# Nanobody substitutions at the surface of an HNH nuclease domain protein

The target is an HNH nuclease domain-containing protein from an Acidobacteriota bacterium, and the sequence used may cover only one domain of it.

Target sequence: MYYHLLRLSRADGKRTAHISNRGLASTFGTSSTTARFHLRHLADKGCIRITQRSLAGHVVEVLLPHEIPGCLQPDSAANLARLHSADFFHDRRLRCAILRRENHACFYCLRELGLESAVFDHAVPVSAGGDHSYRNVVACCFDCNSRKRNRPAIEFLRELYRSSRLSDAELDARLTALQSLQSGQLIPRLDLMRDPRPEKEPIEHSSPMESG

Starting nanobody (VHH): QVQLQESGGGLVQAGGSLTLSCAVSGLTLGSYLIGWFRQAPGKEREFVAAILWSTGSTYYTDSVKGRFTISRDNAKNTVFLQMNSLKPEDTAVYYCAATNNWSPSSLAIPRRYAYWGQGTQVTVSS

The site combines helices and loops. One side includes target E102, A105 and L110, and the other a helix carrying E170, R174, T176 and A177, followed by a loop with Q185, L186 and R189. The starting nanobody meets this surface mainly through its CDR1 and CDR3 loops. Numbering runs sequentially along each chain and follows no antibody scheme.

All structures and binding effects described here come from calculation, and none has been measured. Each candidate is made from, and compared with, the working design, meaning the best design so far.

## Around the three CDR loops

The first candidate combines S to N at position 31 with R to Y at position 112. Binder S31, in CDR1, rests against target T176 and A177, while binder R112, in CDR3, lies against target A105 and hydrogen-bonds to the backbone of target L110. The predicted effect is strongly negative. The nanobody can no longer be placed reliably on the target, so there are no new contacts to interpret, and either substitution could be responsible.

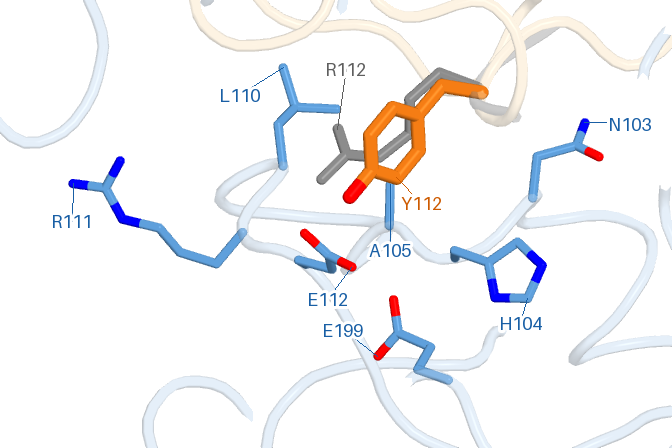
R to Y at position 112, with the old side chain in gray, the new one in orange, and target residues including A105, L110 and E112 in blue. Throughout, dashed lines are the polar contacts of just the one model drawn; a bond that most other predictions lack is treated as absent in the text.

The next substitution is L to Y at position 52, in CDR2, where the leucine makes no consistent contact with the target. This candidate scores far below the starting design. Its placement is uncertain, and the contacts do not explain the loss.

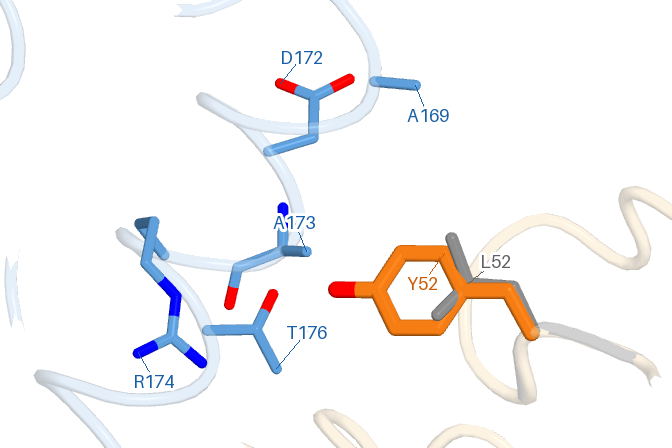
L to Y at position 52, with target A169, D172, A173 and T176.

Another candidate pairs G to M at position 30, in CDR1, with R to K at position 111, in CDR3. The glycine only grazes target T176, and the arginine has faint contact with target N103, H104 and E112. The calculation strongly disfavors the pair and gives no dependable arrangement of the complex. Glycine's backbone freedom or arginine's broad hydrogen-bonding group may matter, but the effects cannot be separated.

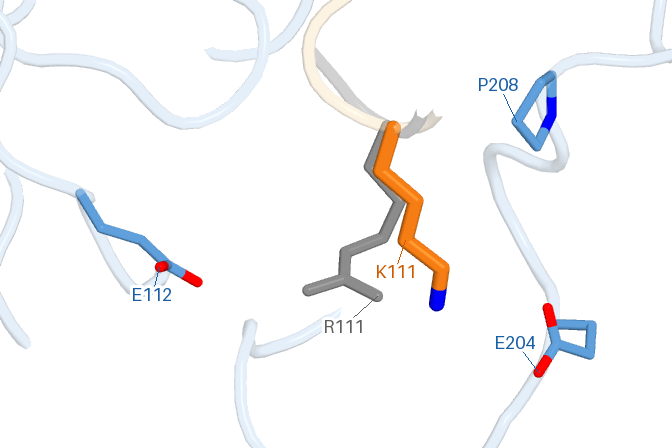
R to K at position 111, with target E112, E204 and P208.

## CDR3 and the surface around target L110

Within CDR3, P to Y at position 110 is tried with R to Y at position 112. The proline brushes target P208, and the arginine contacts target A105 and the L110 backbone. The modelled interface deteriorates sharply, and neither tyrosine can be assigned trustworthy contacts. Removing a proline's constraint while adding two bulky rings could reshape the loop.

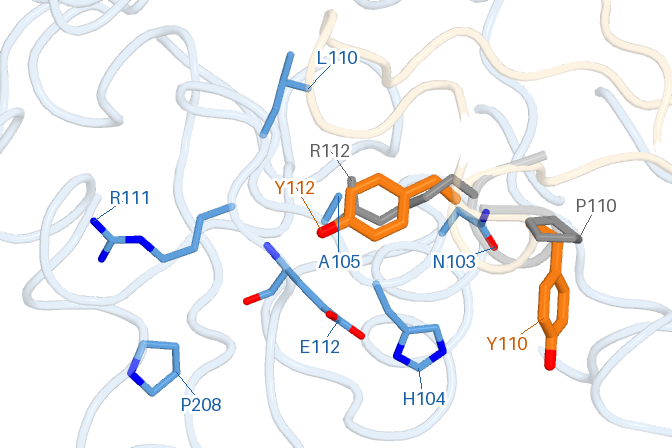
P to Y at position 110 and R to Y at position 112, with target A105, L110 and P208.

R to M at position 112 changes only the arginine that meets target A105 and L110. It is computed to be highly unfavorable, with no reliable docking. Methionine keeps a long, flexible side chain but has neither a positive charge nor a side-chain hydrogen-bond donor. This suggests that the position needs arginine's polar end, which tyrosine also lacks.

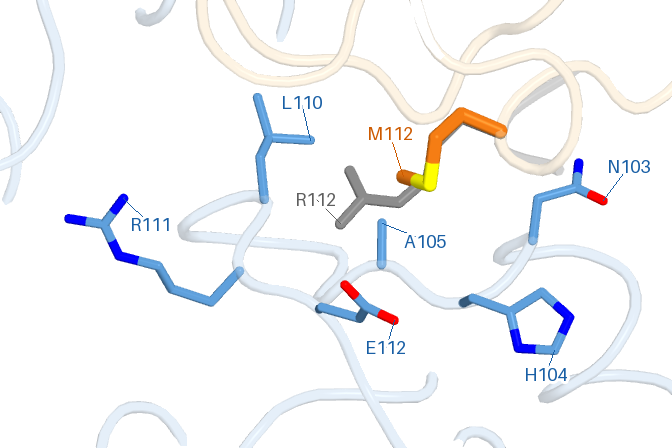
R to M at position 112, with target A105, L110 and E112.

N to Q at position 101 comes next, together with R to Y at position 112. Besides the arginine's contacts, this alters a CDR3 asparagine that sits against target E102 and hydrogen-bonds to its backbone and to target R174. The result falls far below the working design, and the geometry of the complex is unresolved. Glutamine's extra length could misplace the amide, although losing the arginine may be enough to account for the drop.

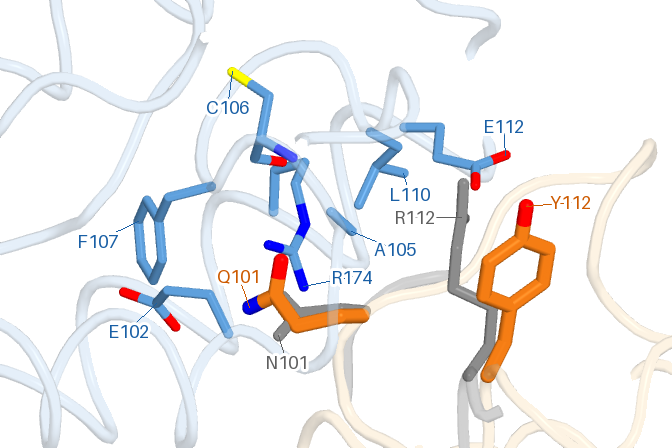
N to Q at position 101 and R to Y at position 112, with target E102, A105, L110 and R174.

S to I at position 103 replaces a small CDR3 residue lying against target L110. The predicted effect is negative, and the model settles on no dependable placement. A branched, nonpolar side chain might seem suited to a leucine neighbor, but it may need more room than the loop allows. The starting sequence remains the working design.

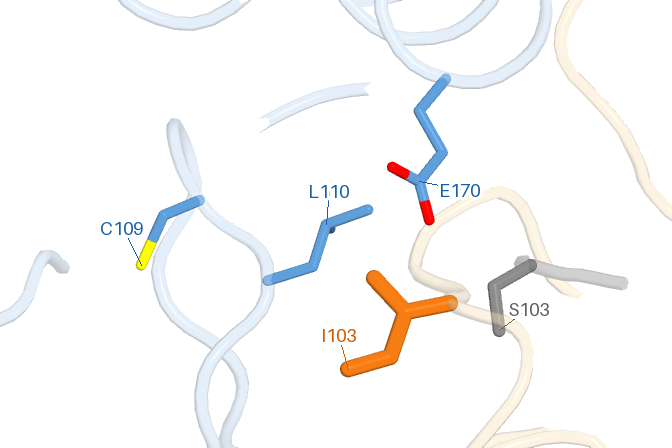
S to I at position 103, with target C109, L110 and E170.

## CDR2 and the middle of CDR3

In CDR2, S to K at position 57 replaces a serine with no regular target partner. The calculation favors it, and K57 enters the working design. The lysine lightly touches target A169, the nanobody shifts, and binder R112 gains a hydrogen bond to the backbone of target H104. A positive charge may suit a helix bearing the acidic target residues E170 and D172, though no salt bridge from the lysine appears.

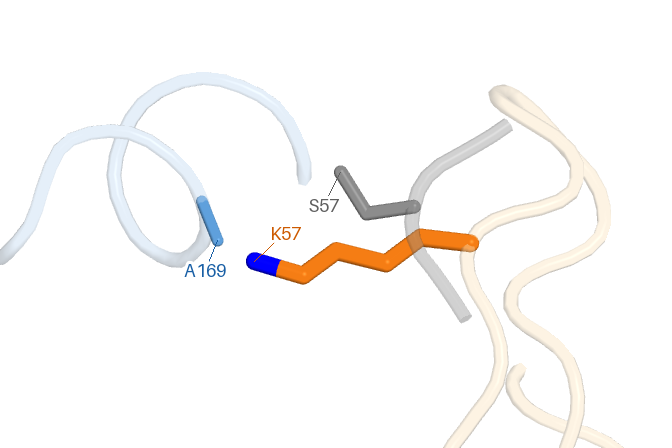
S to K at position 57, with target A169.

L to A at position 107 shortens a CDR3 side chain that has no persistent target contact. The candidate scores below the working design and is set aside. Alanine also stays off the target, but the nanobody moves: binder S103 loses its contact with target L110, and binder R112 its bond to target H104. The leucine may therefore support the loop's shape in this sequence.

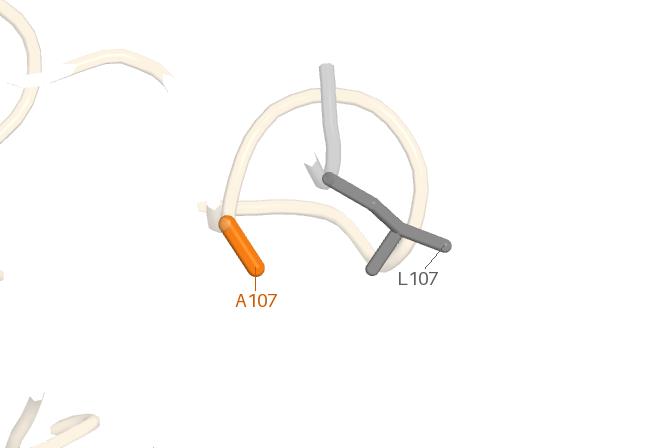
L to A at position 107, with no target residue near enough to show.

P to D at position 104 changes a CDR3 proline resting on target E170. The modelled interface improves greatly, and D104 is carried forward with K57. The aspartate hydrogen-bonds to target S167 and stays against target E170, to which its backbone now makes a hydrogen bond. As the nanobody repositions, binder S54 gains a bond to target D172, while binder N101 loses its bonds to target R174 and the backbones of target R101 and E102.

Proline has no backbone NH, so replacing it provides a donor for the glutamate. The new bonds plausibly outweigh both the lost ones and the repulsion between the neighboring acids.

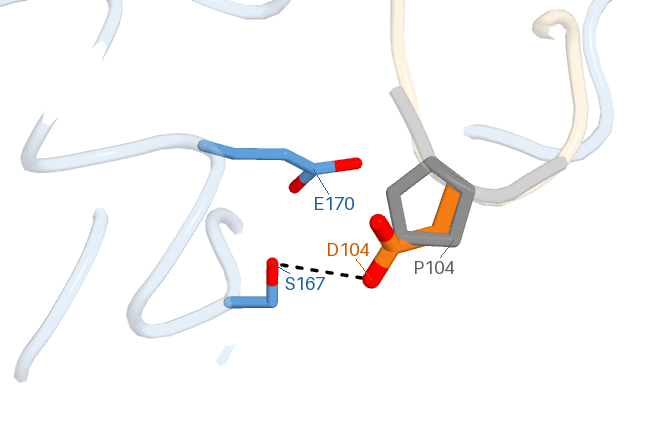
P to D at position 104, with target S167 and E170.

## CDR positions on both sides of the site

N to D at position 101 is combined with D to T at position 104. Binder N101 now simply leans on target E102, while binder D104 bonds to target S167 and E170. This pair is computed to be very unfavorable, leaving the nanobody's position in doubt. An acid beside target E102 could be repelled, and threonine might not preserve the bond to S167, but neither change is tested alone.

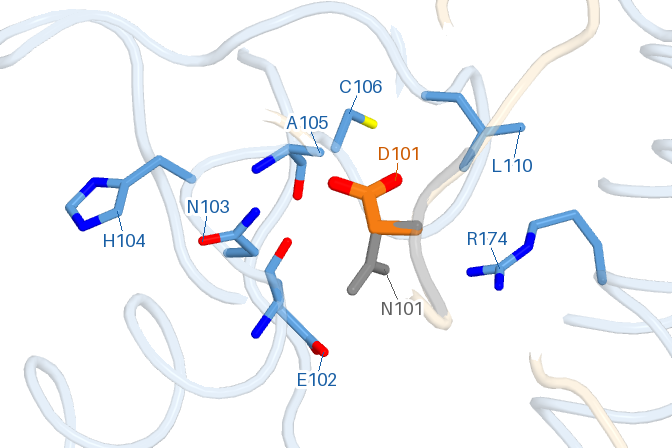
N to D at position 101, with target E102, L110 and R174.

The following candidate carries S to G at position 31, in CDR1, and Y to F at position 59, in CDR2. The serine sits against target T176 and A177, and the tyrosine skims target A169. The predicted effect is large and negative. Glycine keeps only faint contact with the serine's partners and phenylalanine has no steady partner, although binder S54 now meets target T176 and binder K57 settles against A169. The cost could come from losing the serine's close fit, the tyrosine's hydroxyl, or both.

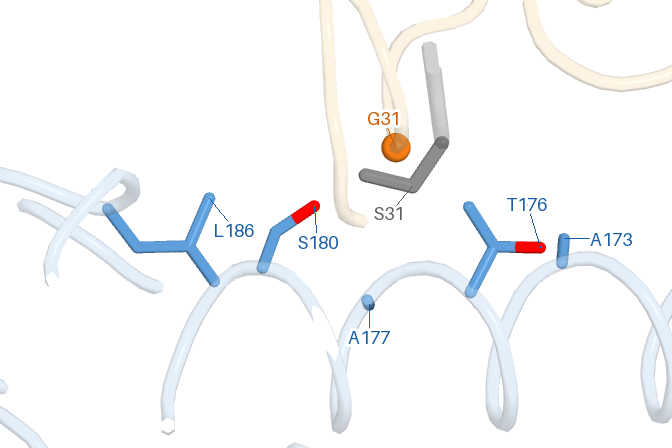
S to G at position 31, with target T176 and A177.

In CDR3, N to F at position 100 accompanies S to R at position 105. The asparagine's backbone hydrogen-bonds to target R174, and the serine has no lasting contact. The candidate scores far below the working design.

Phenylalanine keeps the backbone bond and lies against target R101, E102 and L186, while the new arginine just reaches target C109. In the shifted complex, binder N101 gains hydrogen bonds to target E102 and contact with target L110, and binder S54 loses its bond to target D172. These contacts do not readily explain so large a loss, and they show that added contact need not improve predicted binding.

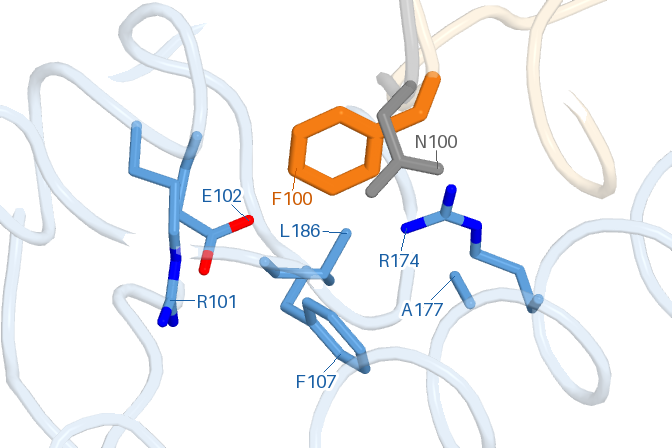
N to F at position 100, with target R101, E102, R174 and L186.

Y to R at position 113 replaces a CDR3 tyrosine in marginal contact with target N103. It is heavily disfavored by the calculation, and no reliable complex emerges. With so little direct contact to lose, one possibility is that the aromatic ring helps hold CDR3 in shape.

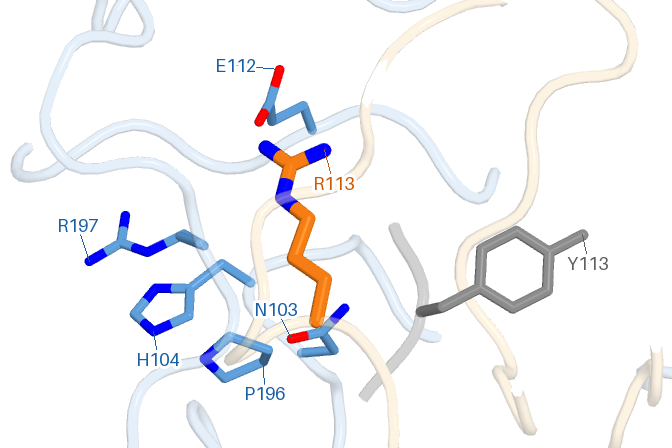
Y to R at position 113, with target N103, H104 and E112.

## CDR2 at the target helix, paired with CDR3

L to Y at position 52 and L to A at position 107 are now made together in the working design, which carries K57 and D104. Here binder L52 lightly touches target A169, D172 and A173, and binder L107 has no consistent partner. The modelled interface improves, and both substitutions are kept.

The tyrosine lies against target D172 and A173, hydrogen-bonding to D172 and to the A173 backbone, while binder A107 stays off the target. With a shift of the nanobody, binder K57 closes onto target A169 and binder S103 onto target E170, and binder S54 gives up its bond to D172. A ring tipped with a hydroxyl seems suited to an alanine beside an acid, but the gain belongs to the pair. Each substitution alone is disfavored in an earlier sequence, so their value apparently depends on each other or on the intervening changes.

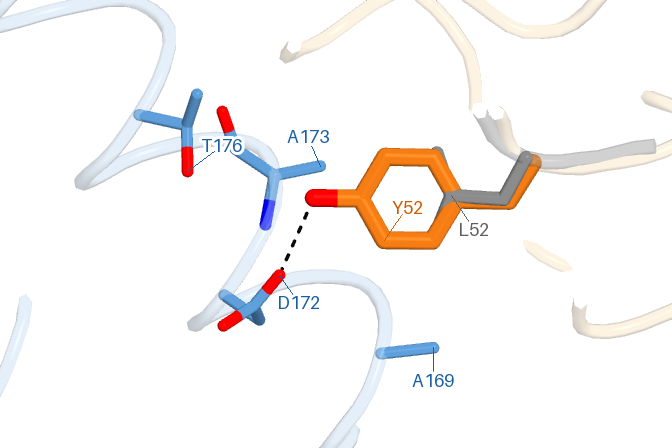
L to Y at position 52, with target A169, D172 and A173.

Y to R at position 52 is then paired with R to K at position 112. The tyrosine engages target D172 and A173. Binder R112 rests on target E112, bonds to the target L110 backbone, and bonds through its own backbone to target N103. The calculation strongly disfavors this candidate and cannot place it with confidence. Arginine at 52 may fail to reproduce the ring's fit despite the nearby acid, and lysine at 112 keeps the charge without arginine's hydrogen-bonding geometry. Either could explain the result.

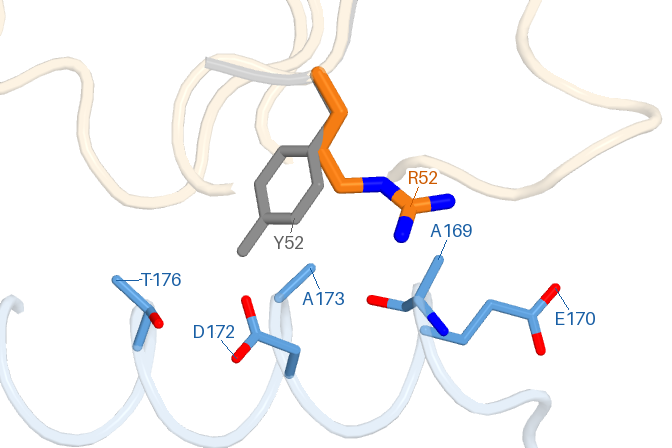
Y to R at position 52, with target E170, D172 and A173.

## The whole interface

The best design carries L to Y at position 52, S to K at position 57, P to D at position 104 and L to A at position 107. It scores far above the start, and its interface is predicted with confidence.

Final nanobody: QVQLQESGGGLVQAGGSLTLSCAVSGLTLGSYLIGWFRQAPGKEREFVAAIYWSTGKTYYTDSVKGRFTISRDNAKNTVFLQMNSLKPEDTAVYYCAATNNWSDSSAAIPRRYAYWGQGTQVTVSS

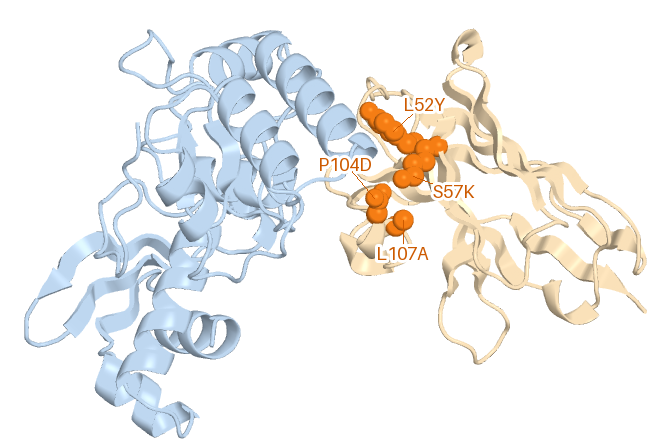
The whole final complex, with the target in pale blue, the binder in pale orange, and side chains that differ from the start as orange spheres.

Along the target helix, the predictions favor close packing combined with hydrogen bonds. The clearest gain comes from aspartate at binder position 104, whose side chain reaches target S167 and whose backbone bonds to E170. Lysine is favored at 57, beside target A169. Tyrosine at 52 fits against target D172 and A173, but is favored only in the sequence that also has K57, D104 and A107. Small serines remain at binder positions 31 and 103, binder W102 covers target A169 and A173, and the backbone of binder N100 bonds to target R174.

Across the site, the predictions favor keeping arginine at binder position 112, bonded to target N103 and the L110 backbone. The best design also retains binder R111, in a salt bridge with target E112, and neutral N101 against target E102, though these two are only changed in pairs.

The calculations argue against methionine at binder position 112, and every pairing that removes this arginine also fares badly. They likewise disfavor isoleucine at 103 and arginine in place of the aromatic ring at 113. Positions with little target contact can still change predicted binding, so each substitution is best judged in the sequence that will carry it.